# Designing a helical minibinder against a DUF2470 domain

The target is a DUF2470 domain-containing protein from Prochlorococcus, and the sequence used here may be only one domain of it. The binder is a 90-residue helical minibinder. Every structure and every outcome below comes from computation; no affinity has been measured.

Target sequence: MKEEELNSEVCDRICKHMNEDHQDAINQYALHYGKITEFKNVIMKTLNSEYLELETDKELIQINFDHTLKDSEDAHKTLIHMLKTISKQC

Starting design: MEKYKKGLKRLSSKIMNGEKIDKKEIIRFLKRFLKSVTSKSKDAKKIRRRIRILISRLSKKNLDEKRIKEITLYGITSIAYYINKYLKNQ

Modelled complex:
Amino acid sequence: MKEEELNSEVCDRICKHMNEDHQDAINQYALHYGKITEFKNVIMKTLNSEYLELETDKELIQINFDHTLKDSEDAHKTLIHMLKTISKQC
Amino acid sequence: MEKYKKGLKRLSSKIMNGEKIDKKEIIRFLKRFLKSVTSKSKDAKKIRRRIRILISRLSKKNLDEKRIKEITLYGITSIAYYINKYLKNQ
């Protein structure tokens, strides 16, 4: 994947793509990391180099990355890795 | 199901290794996979739904290679989750 620095514009674009095209992933993150699993909707509200935030109709969930994200490639690799880890637990 | 699960793994590896990918070949593979999932079970219905969604997203016009790779990775990771759930319930 092509690298892009994680400035606010890139981070907002990542959130937009996640919300538009990767709703199943967002749902799985919320189910795994959230305290309330009975929610009706969820969006990725924030992403930066240190954490992401998911907003459900029940709560706001902050998920800290296990490292500081270097660029957009690292962001997607990290998000995919988190998803694969969650998927294996099922 | 195992044949197509292996195909998804191969596709994931190609993308992660930076190899060239062909959107038309990916869609062709996904359509064959979709036709192969004939069970009436709840888990099989979820697999078919996820495959159809991924095909639809990849069929959009004006996707660049970076976007195709991202859509494919998130989509096939989600499909693999439902495949594993289906196989456990057999």
């Amino acid at each position: 994947m092509k690298e892009e620095e994680l400035n606010s514009e890139v981070c907002d674009r990542i959130c937009k793509h996640m919300n538009e095209d990767h709703q199943d992933a967002i749902n799985q993150y919320a189910l795994h990391y959230g305290k309330i699993t009975e929610f009706k909707n969820v969006i990725m509200k924030t992403l930066n180099s240190e954490y992401l935030e998911l907003e459900t109709d029940k709560e706001l969930i902050q998920i800290n990355f296990d490292h500081t994200l270097k660029d957009s490639e690292d962001a997607h690799k990290t998000l995919i890795h988190m998803l694969k880890t969650i998927s294996k637990q099922c | 199901m195992e044949k197509y699960k292996k195909g998804l793994k191969r596709l994931s590896s190609k993308i992660m290794n930076g190899e060239k990918i062909d959107k038309k070949e990916i869609i062709r593979f996904l359509k064959r996979f979709l036709k192969s999932v004939t069970s009436k079970s709840k888990d099989a219905k979820k697999i078919r739904r996820r495959i159809r969604i991924l095909i639809s997203r990849l069929s959009k016009k004006n996707l660049d290679e970076k976007r195709i790779k991202e859509i494919t990775l998130y989509g096939i990771t989600s499909i693999a989750y439902y495949i594993n759930k289906y196989l456990k319930n057999q």

In the starting model, the binder's helix 4 does most of the work, lying against two target helices. Its Tyr74 sits at the centre, touching target residues Met18, His22, His76, Leu79 and Ile80 and hydrogen-bonding to His76. Leu73 rests on Ile80, Thr77 on Leu83 and Lys84, and Tyr81 on Ser87 and Cys90. Around this greasy strip runs a charged rim: binder Arg50 pairs with target Asp24, Arg67 with Asp21, and Lys66 with Glu4. Arg57, on helix 3, hydrogen-bonds to the backbone of Asp21. This design is the first template.

## 1. Lys60 to Glu with Leu73 to Phe

This variant scores far below the template. Lys60 sits in a loop and has no steady target contact, while Leu73 covers target Ile80. With both substitutions in place, the model no longer settles on a reliable placement. Glu reverses a charge near an acidic part of the target, and Phe is bulkier than Leu; either could contribute, and the pair cannot be separated here. The template is unchanged.

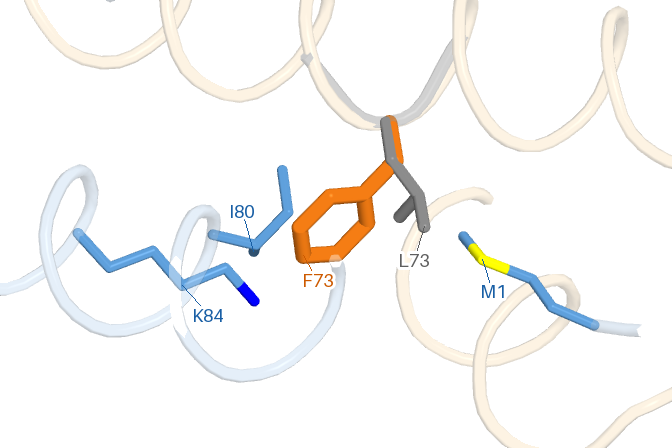
Leu73 to Phe, with the variant laid onto the earlier design's pose: old side chain gray, new one orange, and target residues Met1, Ile80 and Lys84 blue. Only one of the repeated predictions is pictured each time, with dashes for its possible hydrogen bonds; the text follows the consensus of the predictions, so the two can differ.

## 2. Tyr74 to His

The variant scores far below the template, which stays in place. Tyr74 is the central helix 4 residue, in contact with target Met18, His22, His76, Leu79 and Ile80. Once it is His, no dependable docking is predicted. His is smaller and more polar than Tyr, so it probably covers this largely greasy patch less well.

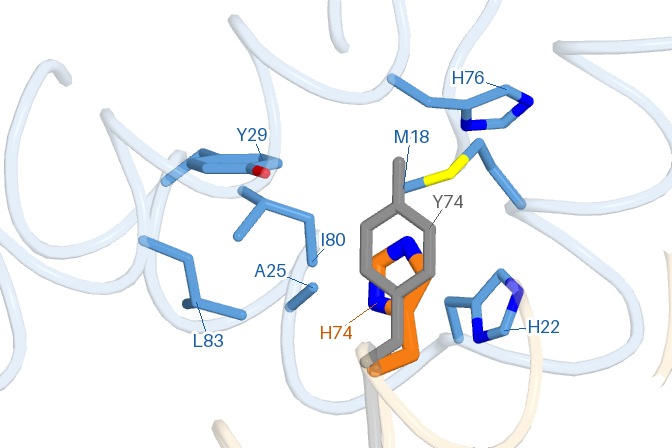
Tyr74 to His, laid onto the earlier design's pose, with target residues including Met18, His22, His76 and Ile80.

## 3. Arg50 to Gln with Tyr74 to Ile

Here the variant scores below the template, a plain loss rather than a large one. Arg50, on helix 3, forms a salt bridge with target Asp24; Gln carries no charge to replace it. Ile at 74 keeps a greasy character but lacks the ring and hydroxyl of Tyr. The predicted placement becomes uncertain, and the two changes share the blame. The template carries on as before.

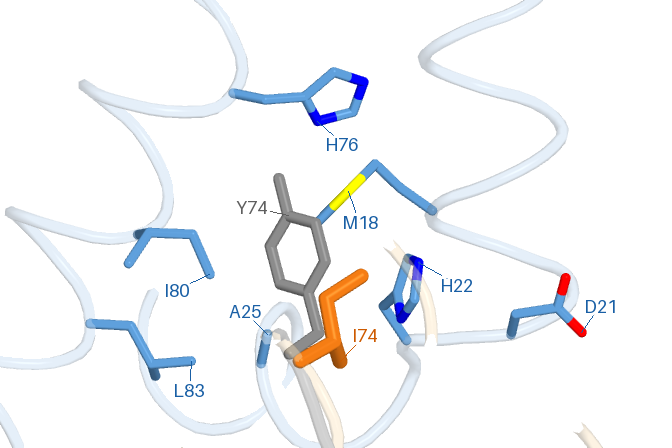
Tyr74 to Ile, laid onto the earlier design's pose, with target residues including Met18, His22, His76 and Ile80.

## 4. Arg57 to Tyr with Leu73 to Ala

The score falls far below the template's. Arg57 reaches the backbone of target Asp21 from helix 3, and Leu73 covers Ile80 from helix 4. The variant has no trustworthy pose, so its new contacts cannot be read. Ala offers much less greasy surface than Leu, a likely part of the cost, though the Tyr may matter too. The template is kept.

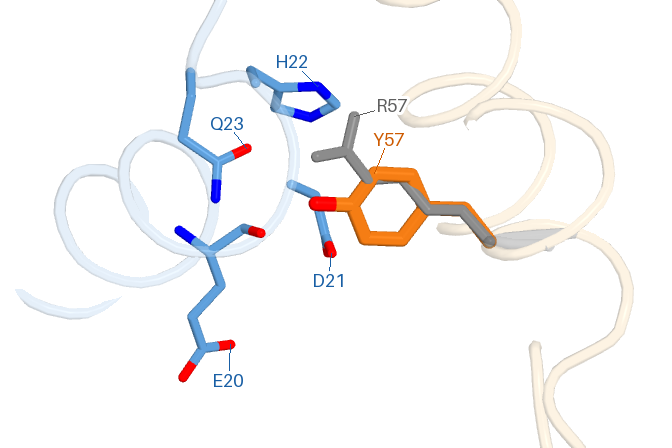
Arg57 to Tyr, laid onto the earlier design's pose, with target residues Glu20, Asp21, His22 and Gln23.

## 5. Arg67 to Tyr with Ser78 to Arg

Far below the template again, this variant is not carried forward. Arg67 lies on His17 and pairs with Asp21 of the target, while Ser78 hydrogen-bonds to Asp24. Tyr gives up the positive charge facing Asp21. Arg at 78 would seem suited to Asp24 by charge, yet the docking is lost; its size may be the problem, but the contacts cannot settle that.

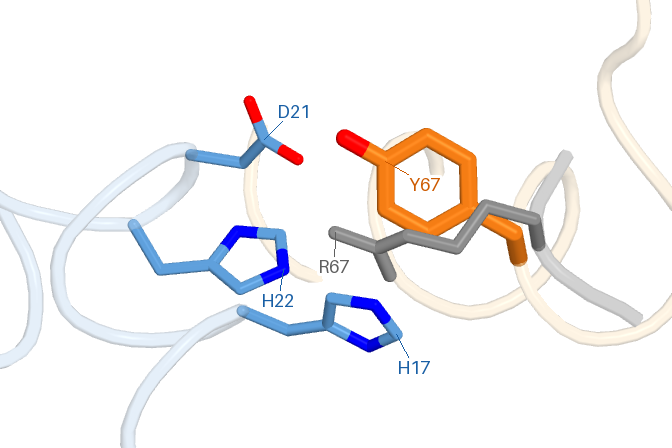
Arg67 to Tyr, laid onto the earlier design's pose, with target residues His17, Asp21 and His22.

## 6. Arg67 to Met with Glu70 to Arg

This variant also scores far below the template, which remains the same. Before the change, Arg67 pairs with target Asp21 and Glu70 rests against His76; afterwards, neither residue has a contact that can be trusted. Met, like Tyr in the previous variant, cannot supply the charge that Asp21 attracts. Arg at 70 reverses a charge as well, so the loss cannot be pinned on one position.

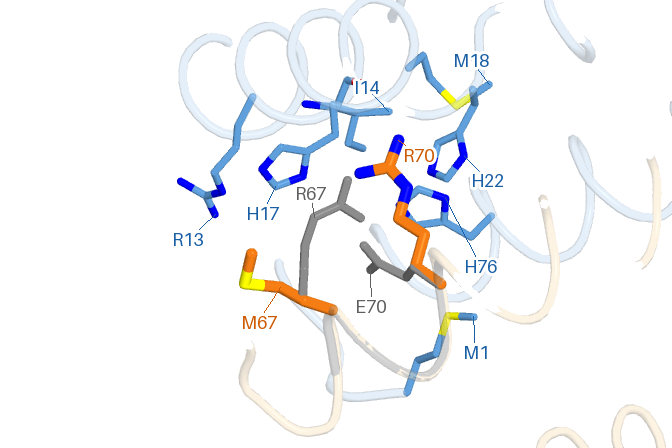
Glu70 to Arg and Arg67 to Met, laid onto the earlier design's pose, with target residues including Met1, His17, His22 and His76.

## 7. Thr77 to Tyr

The variant scores far above the template and replaces it. Thr77 sits one helical turn beyond Tyr74 and touches target Leu83 and Lys84. Tyr keeps both contacts and adds Ile80. Its larger aromatic side chain probably buries more of this greasy surface. Elsewhere, Glu70 gains hydrogen bonds to His17 and His22, whereas Ser12 loses its bond to Lys84. From here on, the template carries Tyr77.

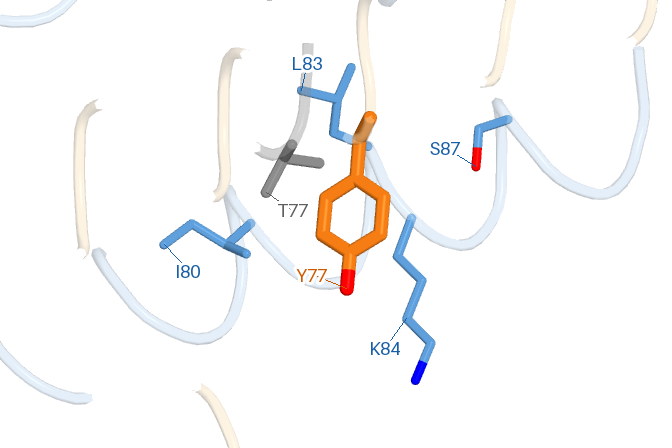
Thr77 to Tyr, with target residues Ile80, Leu83, Lys84 and Ser87.

## 8. Tyr77 to Asp with Tyr81 to Trp

The pair scores far below the new template. Tyr77 covers target Ile80, Leu83 and Lys84, and Tyr81, one turn further along, touches Gln28, Ile86, Ser87 and Cys90. Neither contact set survives in a reliable model. Asp puts a small negative charge against Ile80 and Leu83, a probable cost; what Trp contributes is unclear. The template keeps both tyrosines.

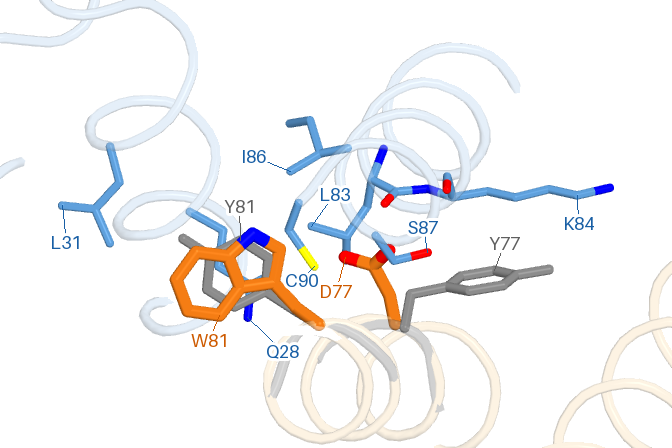
Tyr81 to Trp and Tyr77 to Asp, laid onto the earlier design's pose, with target residues including Gln28, Leu83, Ile86 and Cys90.

## 9. Tyr74 to Ile

Tested alone, this substitution scores far below the template. Tyr74 now touches Met18, His22, Ala25, Ile80 and Leu83 of the target, and with Ile the predicted placement is lost. Since Ile is greasy too, greasiness alone does not seem to be enough; the broad aromatic ring of Tyr appears to matter. Tyr74 stays in the template.

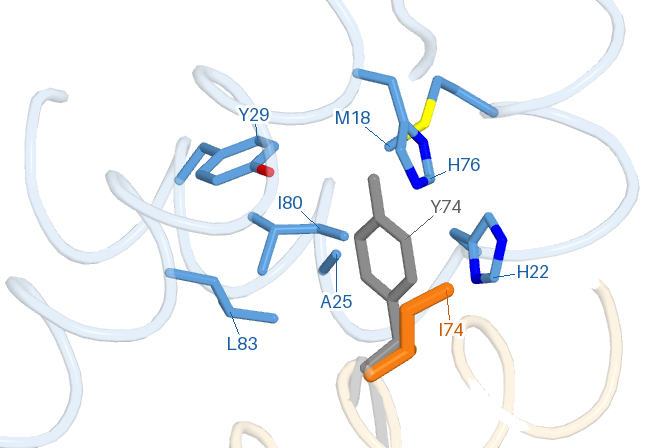
Tyr74 to Ile, laid onto the earlier design's pose, with target residues including Met18, His22, Ala25 and Ile80.

## 10. Leu73 to Phe

By itself, this substitution puts the variant far below the template. Phe73 still touches target Ile80, just as Leu73 does, so the direct contact does not explain the drop. Nearby, however, Glu70 loses its contact with His22. The extra bulk of Phe may disturb its surroundings. Leu73 is retained.

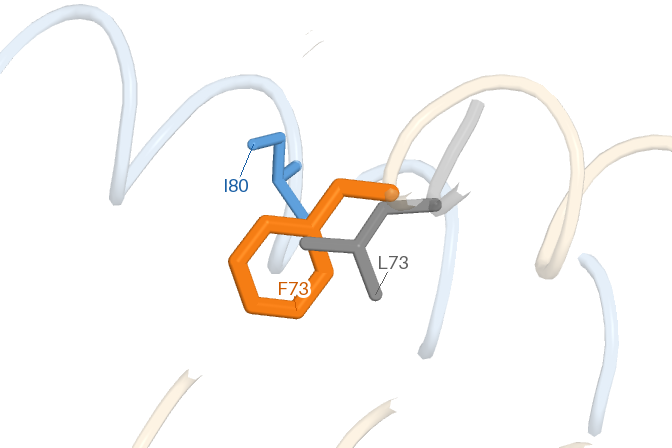
Leu73 to Phe, with target residue Ile80.

## 11. Leu73 to Asp

The variant scores below the template, though not by the widest margin. Asp73 is still modelled against target Ile80, but a charged side chain is a poor partner for a greasy one, which probably accounts for the loss. The template holds on to Leu73.

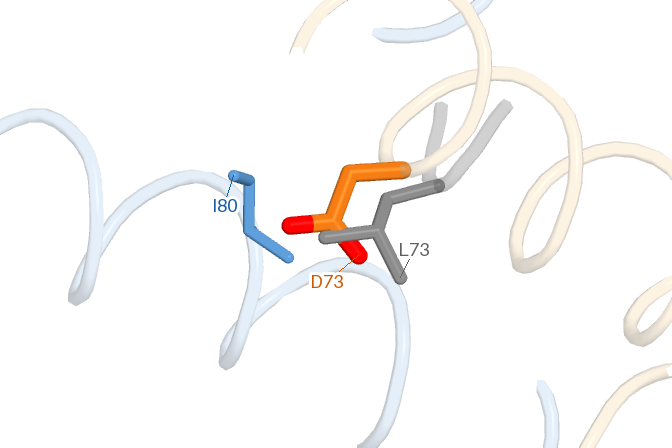
Leu73 to Asp, with target residue Ile80.

## 12. Tyr81 to Phe

This variant scores level with the template, so nothing is carried forward. Phe81 keeps the contacts with target Gln28, Ile86 and Ser87 and gives up only Cys90. The two side chains differ by a single hydroxyl, which evidently counts for little in the prediction. Tyr81 remains for now.

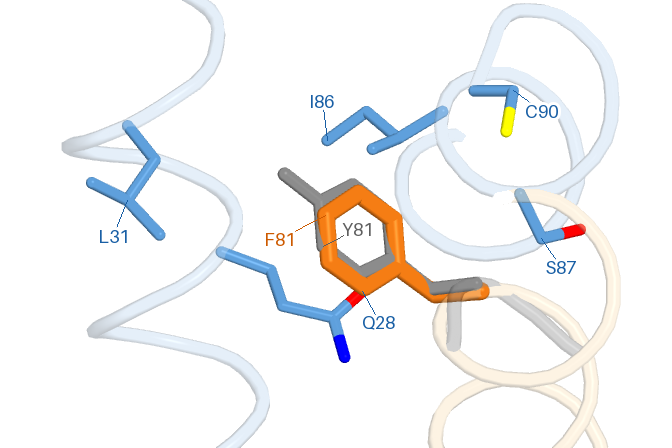
Tyr81 to Phe, with target residues Gln28, Leu31, Ile86, Ser87 and Cys90.

## 13. Tyr81 to Val with Tyr82 to His

Together these substitutions score above the template, and both are adopted. Val81 still meets target Gln28, Ser87 and Cys90 but leaves Ile86. Residue 82 only grazes Gln28, as Tyr or as His. Around them, Lys66 gains a contact with Glu73 and Arg67 a hydrogen bond to His17, while Glu70 loses its bonds to His17 and His22. A smaller greasy residue may fit well enough at 81, but the gain belongs to the pair.

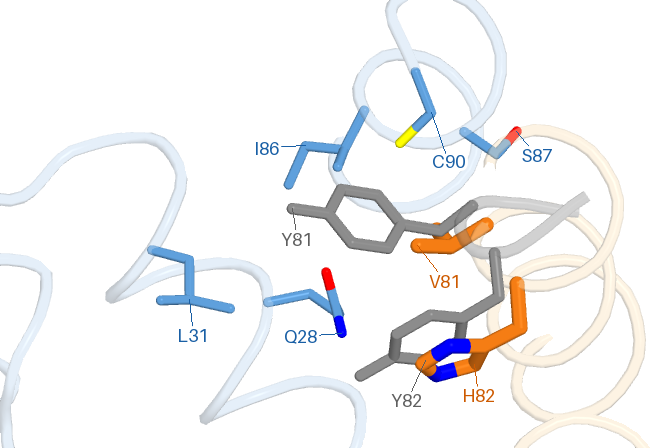
Tyr81 to Val and Tyr82 to His, with target residues Gln28, Leu31, Ile86, Ser87 and Cys90.

## 14. Ala80 to Tyr with Val81 to Leu

This variant scores far below the template, despite making more local contact. Tyr80 now rests on target Ser87, which Ala80 hardly meets, and Leu81 adds Ile86 to the contacts Val81 already has. Lys66 loses Glu73, a modest change for so large a drop. The added bulk may carry a cost that the contact list does not show. Ala80 and Val81 stay.

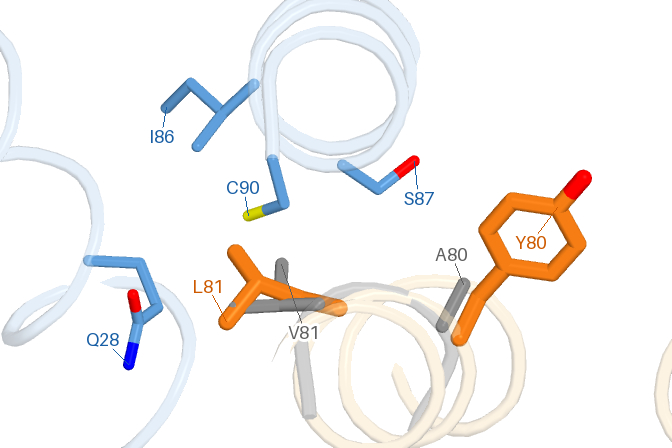
Val81 to Leu and Ala80 to Tyr, with target residues Gln28, Ile86, Ser87 and Cys90.

## 15. Lys85 to Arg

The score is essentially the template's, and the substitution is not kept. Lys85, near the end of helix 4, lies only loosely by target Gln28 and Cys90. Arg hydrogen-bonds to Gln28 and rests on Cys90, while Lys66 loses Glu73. The positive charge is unchanged, and the local gain may simply be offset.

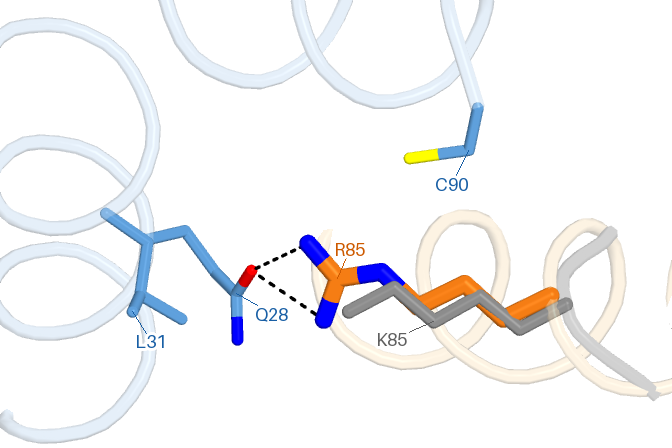
Lys85 to Arg, with target residues Gln28, Leu31 and Cys90.

## 16. Tyr74 to His with Tyr77 to Glu

The variant scores far below the template, which is unchanged. Tyr74 holds the Met18, His22 and Ile80 patch of the target and hydrogen-bonds to His76; Tyr77 covers Ile80, Leu83 and Lys84. With both rings gone, no reliable pose remains. Glu could attract Lys84, but its charge sits poorly beside Ile80 and Leu83, a likely share of the loss.

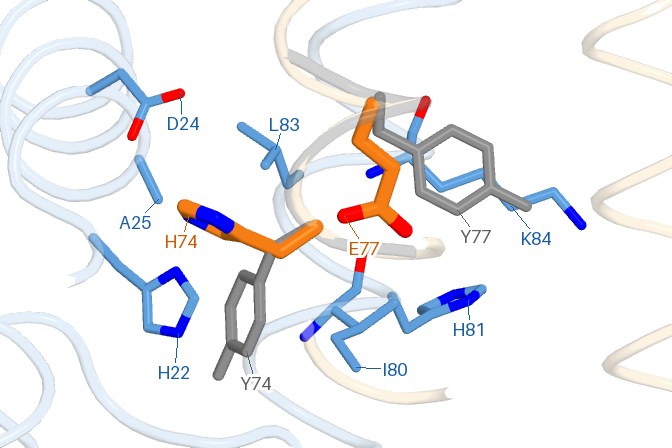
Tyr74 to His and Tyr77 to Glu, laid onto the earlier design's pose, with target residues including His22, Ala25, Ile80 and Leu83.

## 17. Arg57 to Ile with Glu70 to Phe

This pair scores above the template and is adopted. Ile57 keeps its contact with target Asp21 but loses the hydrogen bond to that residue's backbone. Phe70 spreads from His76 alone to Glu73, His76, Lys77 and Ile80, and Lys60 now forms a salt bridge with Asp21. The broader aromatic contact is a plausible source of the gain, though the two substitutions are not tested apart.

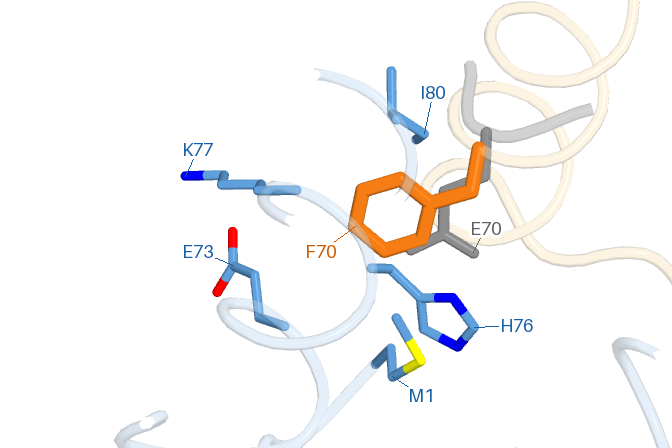
Glu70 to Phe, with target residues Met1, Glu73, His76, Lys77 and Ile80.

## The best design

The best design is this last template, which scores far above the starting one. It carries Ile57, Phe70, Tyr77, Val81 and His82, and its predicted interface is confident.

Final design: MEKYKKGLKRLSSKIMNGEKIDKKEIIRFLKRFLKSVTSKSKDAKKIRRRIRILISILSKKNLDEKRIKFITLYGIYSIAVHINKYLKNQ

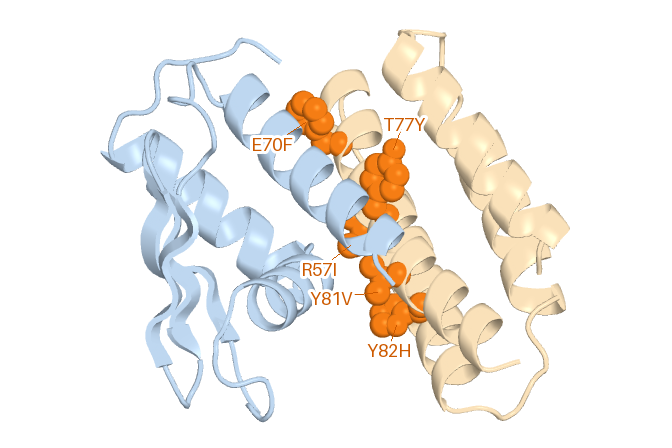
The whole final complex, with the target pale blue, the binder pale orange, and the side chains that differ from the start shown as orange spheres.

## What this target wants from a binder

The predictions favor a helix that lays a greasy, largely aromatic face along target residues Met18, His22, His76, Ile80 and Leu83. Position 74 wants Tyr: Ile fails alone, and His fails alone too. Position 77 also favors Tyr, the clearest single gain; Asp and Glu there appear only in failing pairs. Position 73 favors Leu, since Phe and Asp both lose when tested alone. Phe at 70 looks useful, but its gain is shared with Ile57.

Near target Cys90, position 81 is more forgiving. Tyr and Phe score alike, and Val does well alongside His82, but Trp and Leu appear only in losing pairs.

At the rim, the target's acidic residues Glu3, Asp21, Asp24 and Glu73 suit positive or hydrogen-bonding partners. In the final model, Lys66 pairs with Glu3 and Glu73, Lys60 with Asp21, and Ser78 and His82 hydrogen-bond to Asp24. Replacing Arg67 or Ser78 coincides with large losses, always in company, so keeping them is the cautious choice. Arg57 proves replaceable by Ile in one pair, but not by Tyr in another.

What to avoid is charge against Ile80 and Leu83, and extra bulk at 73. Added contacts alone are no guarantee of a better predicted score, as the Tyr80 and Leu81 pair shows.